# DUF3592 domain-containing protein (Chitinophagaceae): nanobody interface notes

Target, DUF3592 domain-containing protein: MQDKAINKYIKYILFGGILLGITYMFFTGRIMSEKLKEKGVYKLGIISDIRNGKNGALHTCNYIYHGESFTTKFTAAGLGLQKGNLIFINFLPSDPKVCNPLYEIKVPPCLTIESSPEEGWKKLPPDTCR

Starting nanobody (VHH), residues numbered sequentially along the chain: EVQLVESGGGLVQAGESLRLSCAASGSIFKLAATGWYRQPPGKQREGVAAIIGDDIIEYAESVKGRFAISKANAKNTVYLQMNSLRPEDTAVYYCKVDQGYDDYWGQGTQVTVSS

Every structure and binding effect on this page is a computed estimate, presumably a reasonable one, and none has been measured.

## CDR2: positions 50 and 59

The first variant carries A50L. In the starting design, A50 sits in CDR2 and its small side chain rests against the target's I64, E68 and S69. Taken on its own, A50L is predicted to disfavor binding strongly, so A50 stays. The model finds no binding pose it can trust for this variant, so there are no new contacts to read. Leucine is much bulkier than alanine, and a likely reason is that there is too little room for it here.

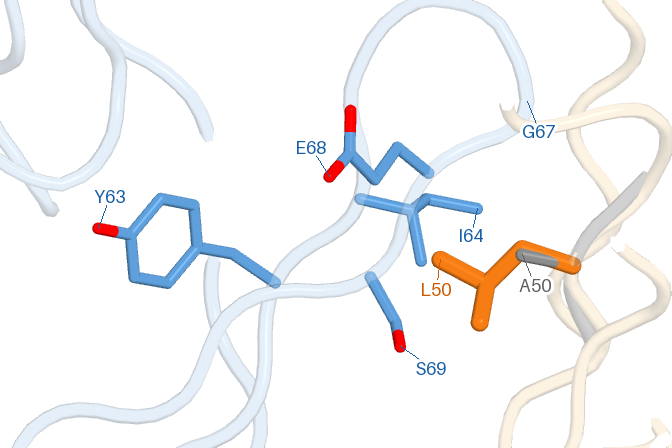
A50L beside the target's Y63, I64, G67, E68 and S69, with the old side chain in gray, the new one in orange and the target's residues in blue. The close-ups each come from a single predicted structure, whose polar contacts are dashed; the description keeps to bonds found in a majority of the models.

Next comes Y59L, near the end of CDR2. Y59 makes only slight contact with the target's H66, G67 and E118. Benchmarked against the working design, the Y59L variant is predicted to rank lower for binding, and Y59 is kept. Again the model settles on no reliable placement. The swap trades a polar-edged aromatic ring for a purely greasy chain, but Y59's contacts are too light to explain the loss by themselves.

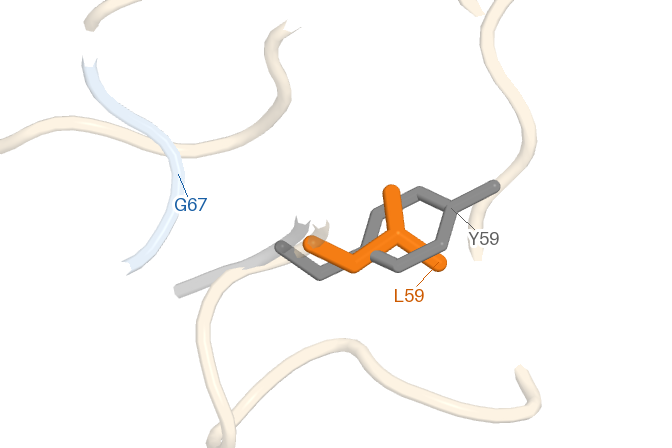
Y59L beside the target's G67.

## CDR1: positions 33 and 29

A33P changes a CDR1 residue that packs against the target's N62. One would expect this variant to bind the target far more weakly than the working design, so A33 stays in place. No dependable pose comes out of the prediction. Proline restricts the backbone in a way alanine does not, and that may disturb the shape of the loop.

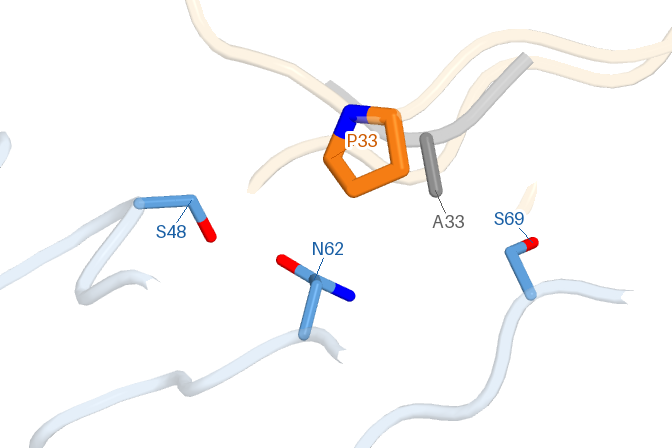
A33P beside the target's S48, N62 and S69.

F29V is also in CDR1. F29 lies at the margin of the interface, with no more than a light touch on the target's D49. Taken on its own, F29V appears to disfavor binding, according to the prediction, and the working design is still the starting one. The variant's pose is too uncertain to show what V29 would touch. Valine is smaller and lacks the aromatic ring, which may matter, though the one light contact with D49 does not account for the result.

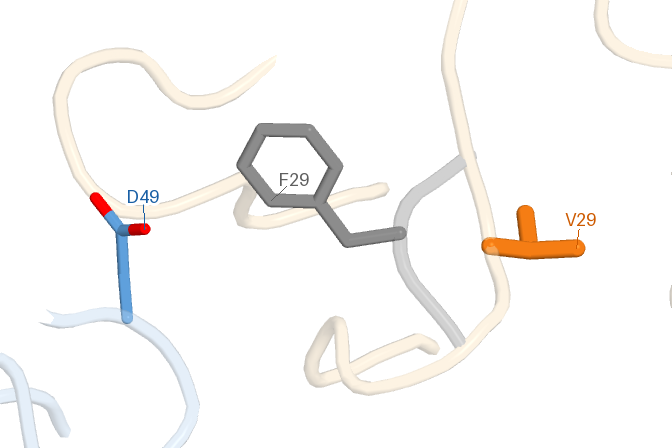
F29V beside the target's D49.

## CDR2: positions 56, 55 and 58

I56L swaps one greasy CDR2 side chain for another of equal size but different shape. I56 packs on the target's I113, on the helix that also holds E114. Benchmarked against the working design, the I56L variant is predicted to rank higher for binding, so L56 is carried forward. L56 now reaches the target's I64, I113 and E114. Elsewhere, the binder's Y37 gains a side-chain H-bond to the backbone of S69, while L31 loses its contacts with S48 and K83 and its backbone H-bond to N62. Isoleucine branches right next to the backbone and leucine does not, so one plausible reason is that position 56 prefers a side chain that is slim at its base.

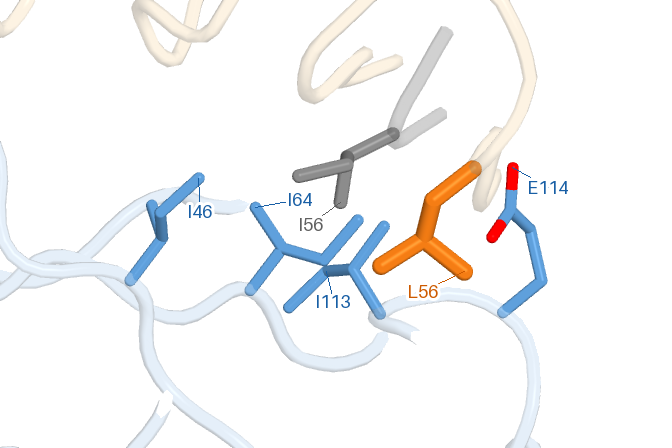
I56L beside the target's I46, I64, I113 and E114.

With L56 in place, the next variant is D55E. D55 packs on the target's E114 even though both are negatively charged. One would expect the D55E variant to bind about as tightly as the working design, and D55 is retained. E55 keeps the same contact and the same unfavorable pairing with E114. The swap lengthens the side chain but leaves its charge alone, which probably explains why so little changes.

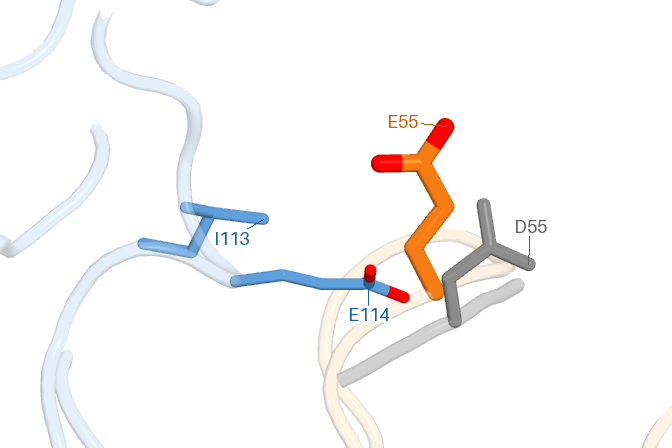
D55E beside the target's I113 and E114.

E58D shortens another acid in CDR2. E58 forms a salt bridge with the target's K43, packs on I64 and E118, and makes a side-chain H-bond to the backbone of H66. It also sits near the like charge of E118. Taken on its own, E58D is predicted to disfavor binding, and E58 stays. D58 still packs on I64, and its side chain H-bonds to the backbone of H66 and G67, but the salt bridge with K43 is gone. The likely reason is reach: aspartate has the same charge on a shorter chain.

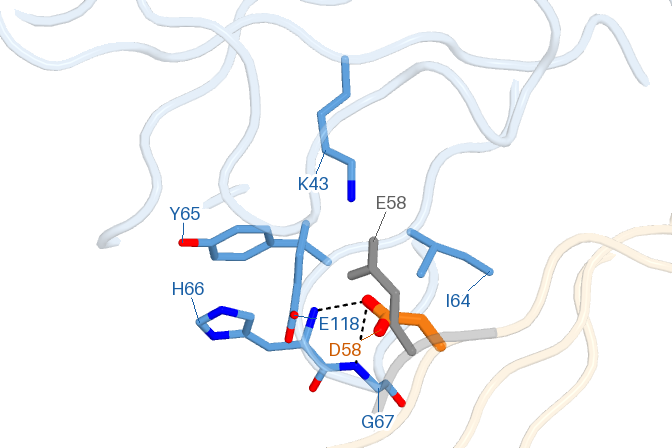
E58D beside the target's K43, I64, Y65, H66, G67 and E118.

## Positions 52 and 33

I52F enlarges a CDR2 residue that packs on the target's I46, Y63 and I64. Benchmarked against the working design, the I52F variant is predicted to rank far lower for binding, so I52 is kept. The model gives no trustworthy pose. Phenylalanine is greasy too, so the problem is more likely its size and flat shape than its polarity.

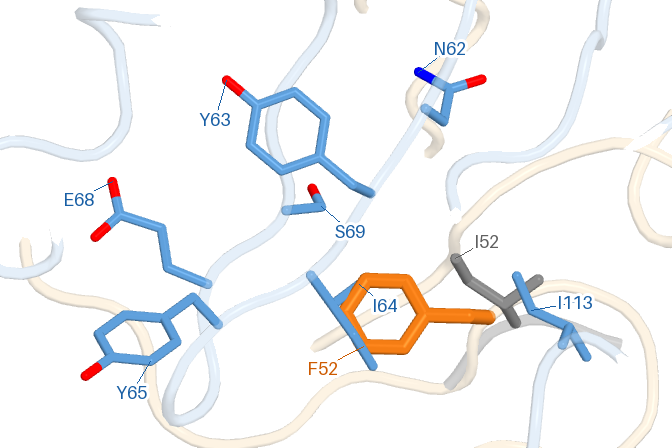
I52F, laid onto the earlier design's pose, beside the target's N62, Y63, I64, Y65, E68, S69 and I113.

A33D returns to the CDR1 alanine that packs on the target's N62. One would expect the A33D variant to bind the target much more weakly than the working design, and A33 remains. Here too the predicted placement cannot be relied on. Aspartate adds both bulk and a negative charge where a small neutral residue sat, and either could be costly. With A33P also predicted to do badly, the position looks sensitive to change.

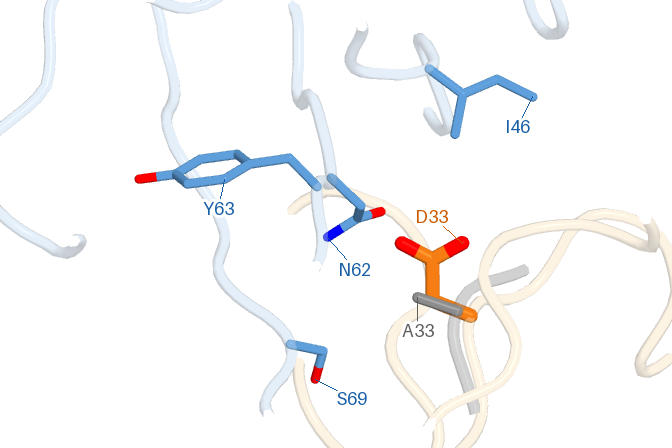
A33D, laid onto the earlier design's pose, beside the target's I46, N62, Y63 and S69.

I52S takes position 52 the other way, to something small and polar. I52 still packs on the target's I46, Y63 and I64. Taken on its own, I52S is predicted to disfavor binding strongly, and I52 stays. No convincing pose emerges. Serine gives up most of the greasy surface that isoleucine offers to I46 and I64, a likely source of the loss.

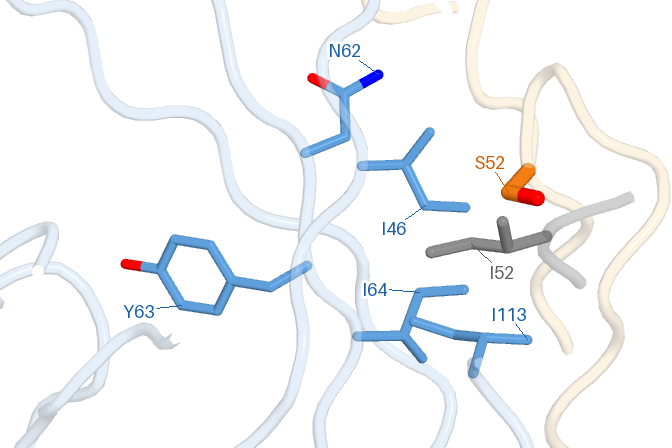
I52S beside the target's I46, N62, Y63, I64 and I113.

## Positions 56, 52 and 31

L56A trims the leucine that the working design now carries, which packs on the target's I64, I113 and E114. Benchmarked against the working design, the L56A variant is predicted to rank higher for binding, and A56 is carried forward. A56 keeps I113 and E114 but gives up I64. Meanwhile A50 gains contact with E68, I52 gains N62, and A33 loses N62. Fewer contacts at the swapped position do not explain a gain, but alanine, like leucine, lacks isoleucine's branch beside the backbone, so a slim base still fits both results.

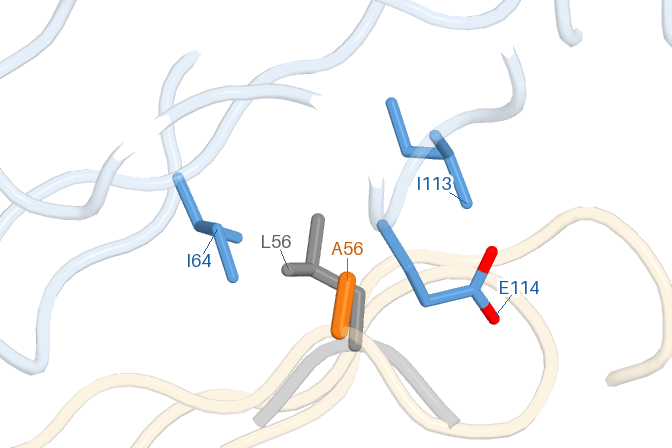
L56A beside the target's I64, I113 and E114.

I52L is the subtlest swap yet at position 52. In the working design, I52 packs on the target's I46, N62, I64 and I113. One would expect the I52L variant to bind far more weakly than the working design, so I52 is kept. L52 touches the same four residues, but other contacts disappear: V48's backbone H-bond with G67, D55's packing on E114 and K96's H-bond to S69. Leucine matches isoleucine in size and greasiness, so side-chain shape is the likeliest difference.

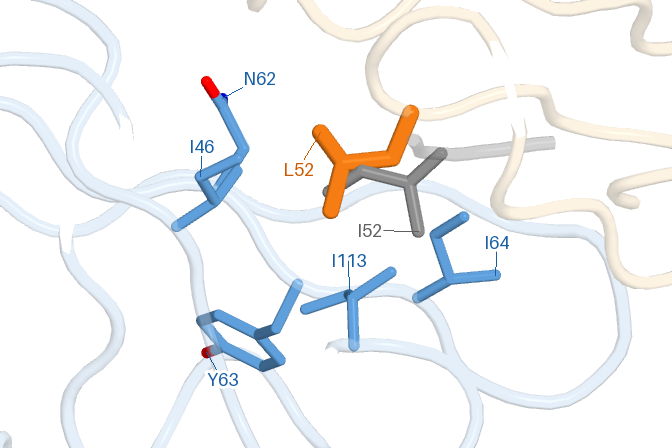
I52L beside the target's I46, N62, Y63, I64 and I113.

L31G removes a whole side chain from CDR1. L31 packs on the target's K83 and G84. Taken on its own, L31G appears to favor binding, again as a prediction, and G31 joins A56 in the working design. G31 has only a faint contact with I46, while the neighboring F29 now packs on that same isoleucine. Perhaps losing the leucine makes room for the phenylalanine.

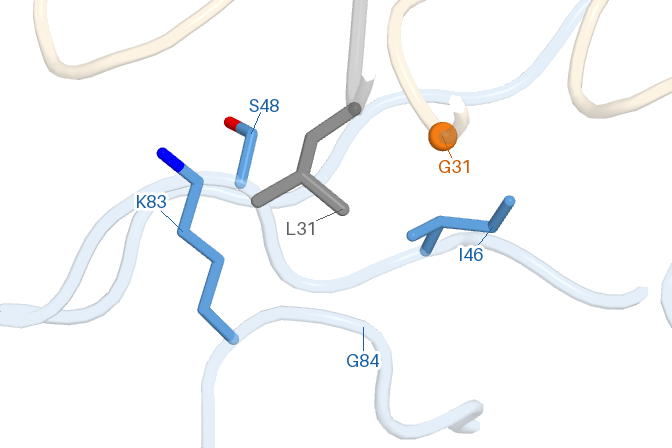
L31G beside the target's I46, S48, K83 and G84.

I52L is then tried again, now with G31 present. I52 has the same four partners as before: the target's I46, N62, I64 and I113. Benchmarked against the working design, the I52L variant is once more predicted to rank far lower for binding, and I52 stays. This time there is no pose to trust. The same swap fails to help in either background, which again suggests that this site depends on isoleucine's particular shape.

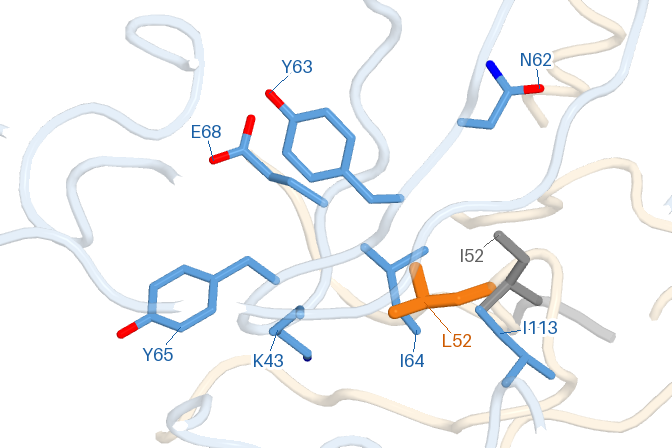
I52L, laid onto the earlier design's pose, beside the target's K43, N62, Y63, I64, Y65, E68 and I113.

## CDR3 position 101 and CDR2 position 51

Y101A strips the ring from a CDR3 residue. Y101 packs on the target's R51, L58 and K73, and its backbone H-bonds to K73. One would expect the Y101A variant to bind about as tightly as the working design, which keeps Y101. A101 retains the backbone H-bond to K73 but none of the packing, and A49's backbone H-bond with G67 is lost. The ring seems to add little, perhaps because the backbone bond does not need it.

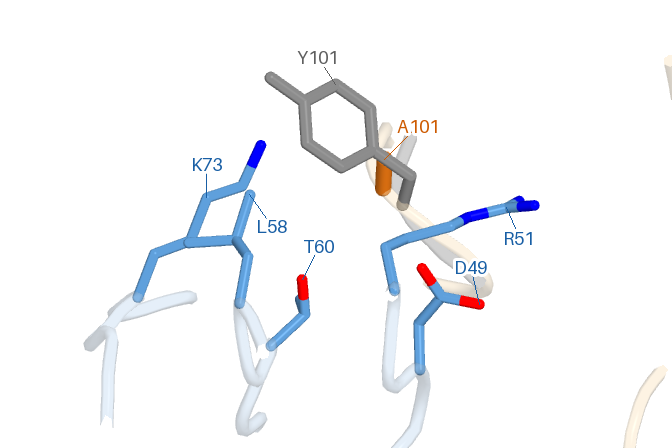
Y101A beside the target's D49, R51, L58, T60 and K73.

I51T replaces a greasy CDR2 residue with a smaller, more polar one. I51 only grazes the target's I64. Taken on its own, I51T appears to be binding-neutral, as far as the prediction goes, and I51 is retained. T51 makes the same light contact. A side chain that meets so little of the target probably has little to gain or lose there.

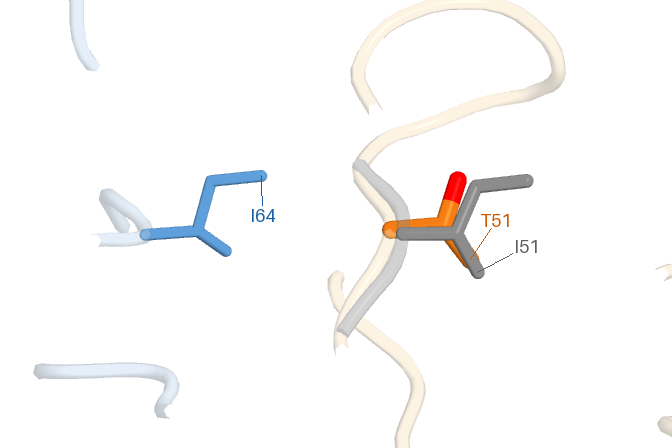
I51T beside the target's I64.

The overall best is therefore the working design with L31G/I56A relative to the start, and it is predicted to bind far better than the starting nanobody.

Final design: EVQLVESGGGLVQAGESLRLSCAASGSIFKGAATGWYRQPPGKQREGVAAIIGDDAIEYAESVKGRFAISKANAKNTVYLQMNSLRPEDTAVYYCKVDQGYDDYWGQGTQVTVSS

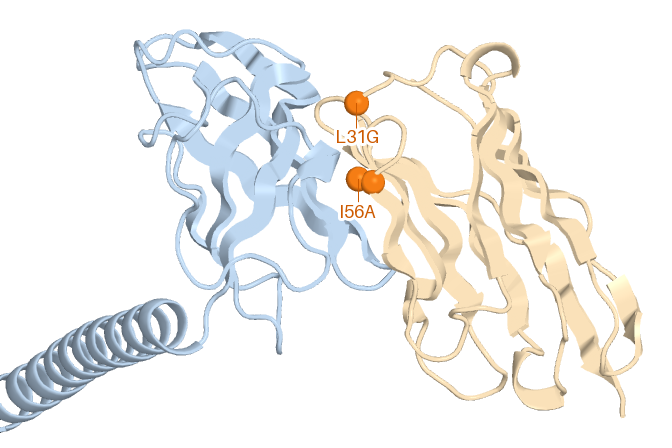
The whole final complex, with the target in pale blue, the binder in pale orange and the side chains that differ from the start as orange spheres.

## What this target wants from a binder

The predictions favor a CDR2 that carries most of the interface. Its center is I52, set among the target's I46, N62, I64 and I113. Phenylalanine, serine and leucine are all predicted to be far worse there, so the site calls for isoleucine itself, not just any greasy residue. Beside it, position 50 should stay small, since leucine is predicted to cost a great deal.

Position 58 wants a long acid that can reach the target's K43, and aspartate appears too short. Position 56, against I113 and E114, favors leucine over isoleucine and alanine over leucine. At position 55, either acid is predicted to serve equally well, despite the nearby E114.

In CDR1, A33 is best left alone, as both proline and aspartate are predicted to be harmful. Glycine is favored over leucine at position 31, and phenylalanine over valine at position 29, where the final model packs the ring on I46, S48 and K83. Y59 is also worth keeping, though its contacts do not show why.

Positions 51 and 101 tolerate the single swaps tried, which makes them reasonable places to vary further. The main things to avoid are extra bulk at position 50, any of the tested changes at position 52 or 33, and a shortened acid at position 58.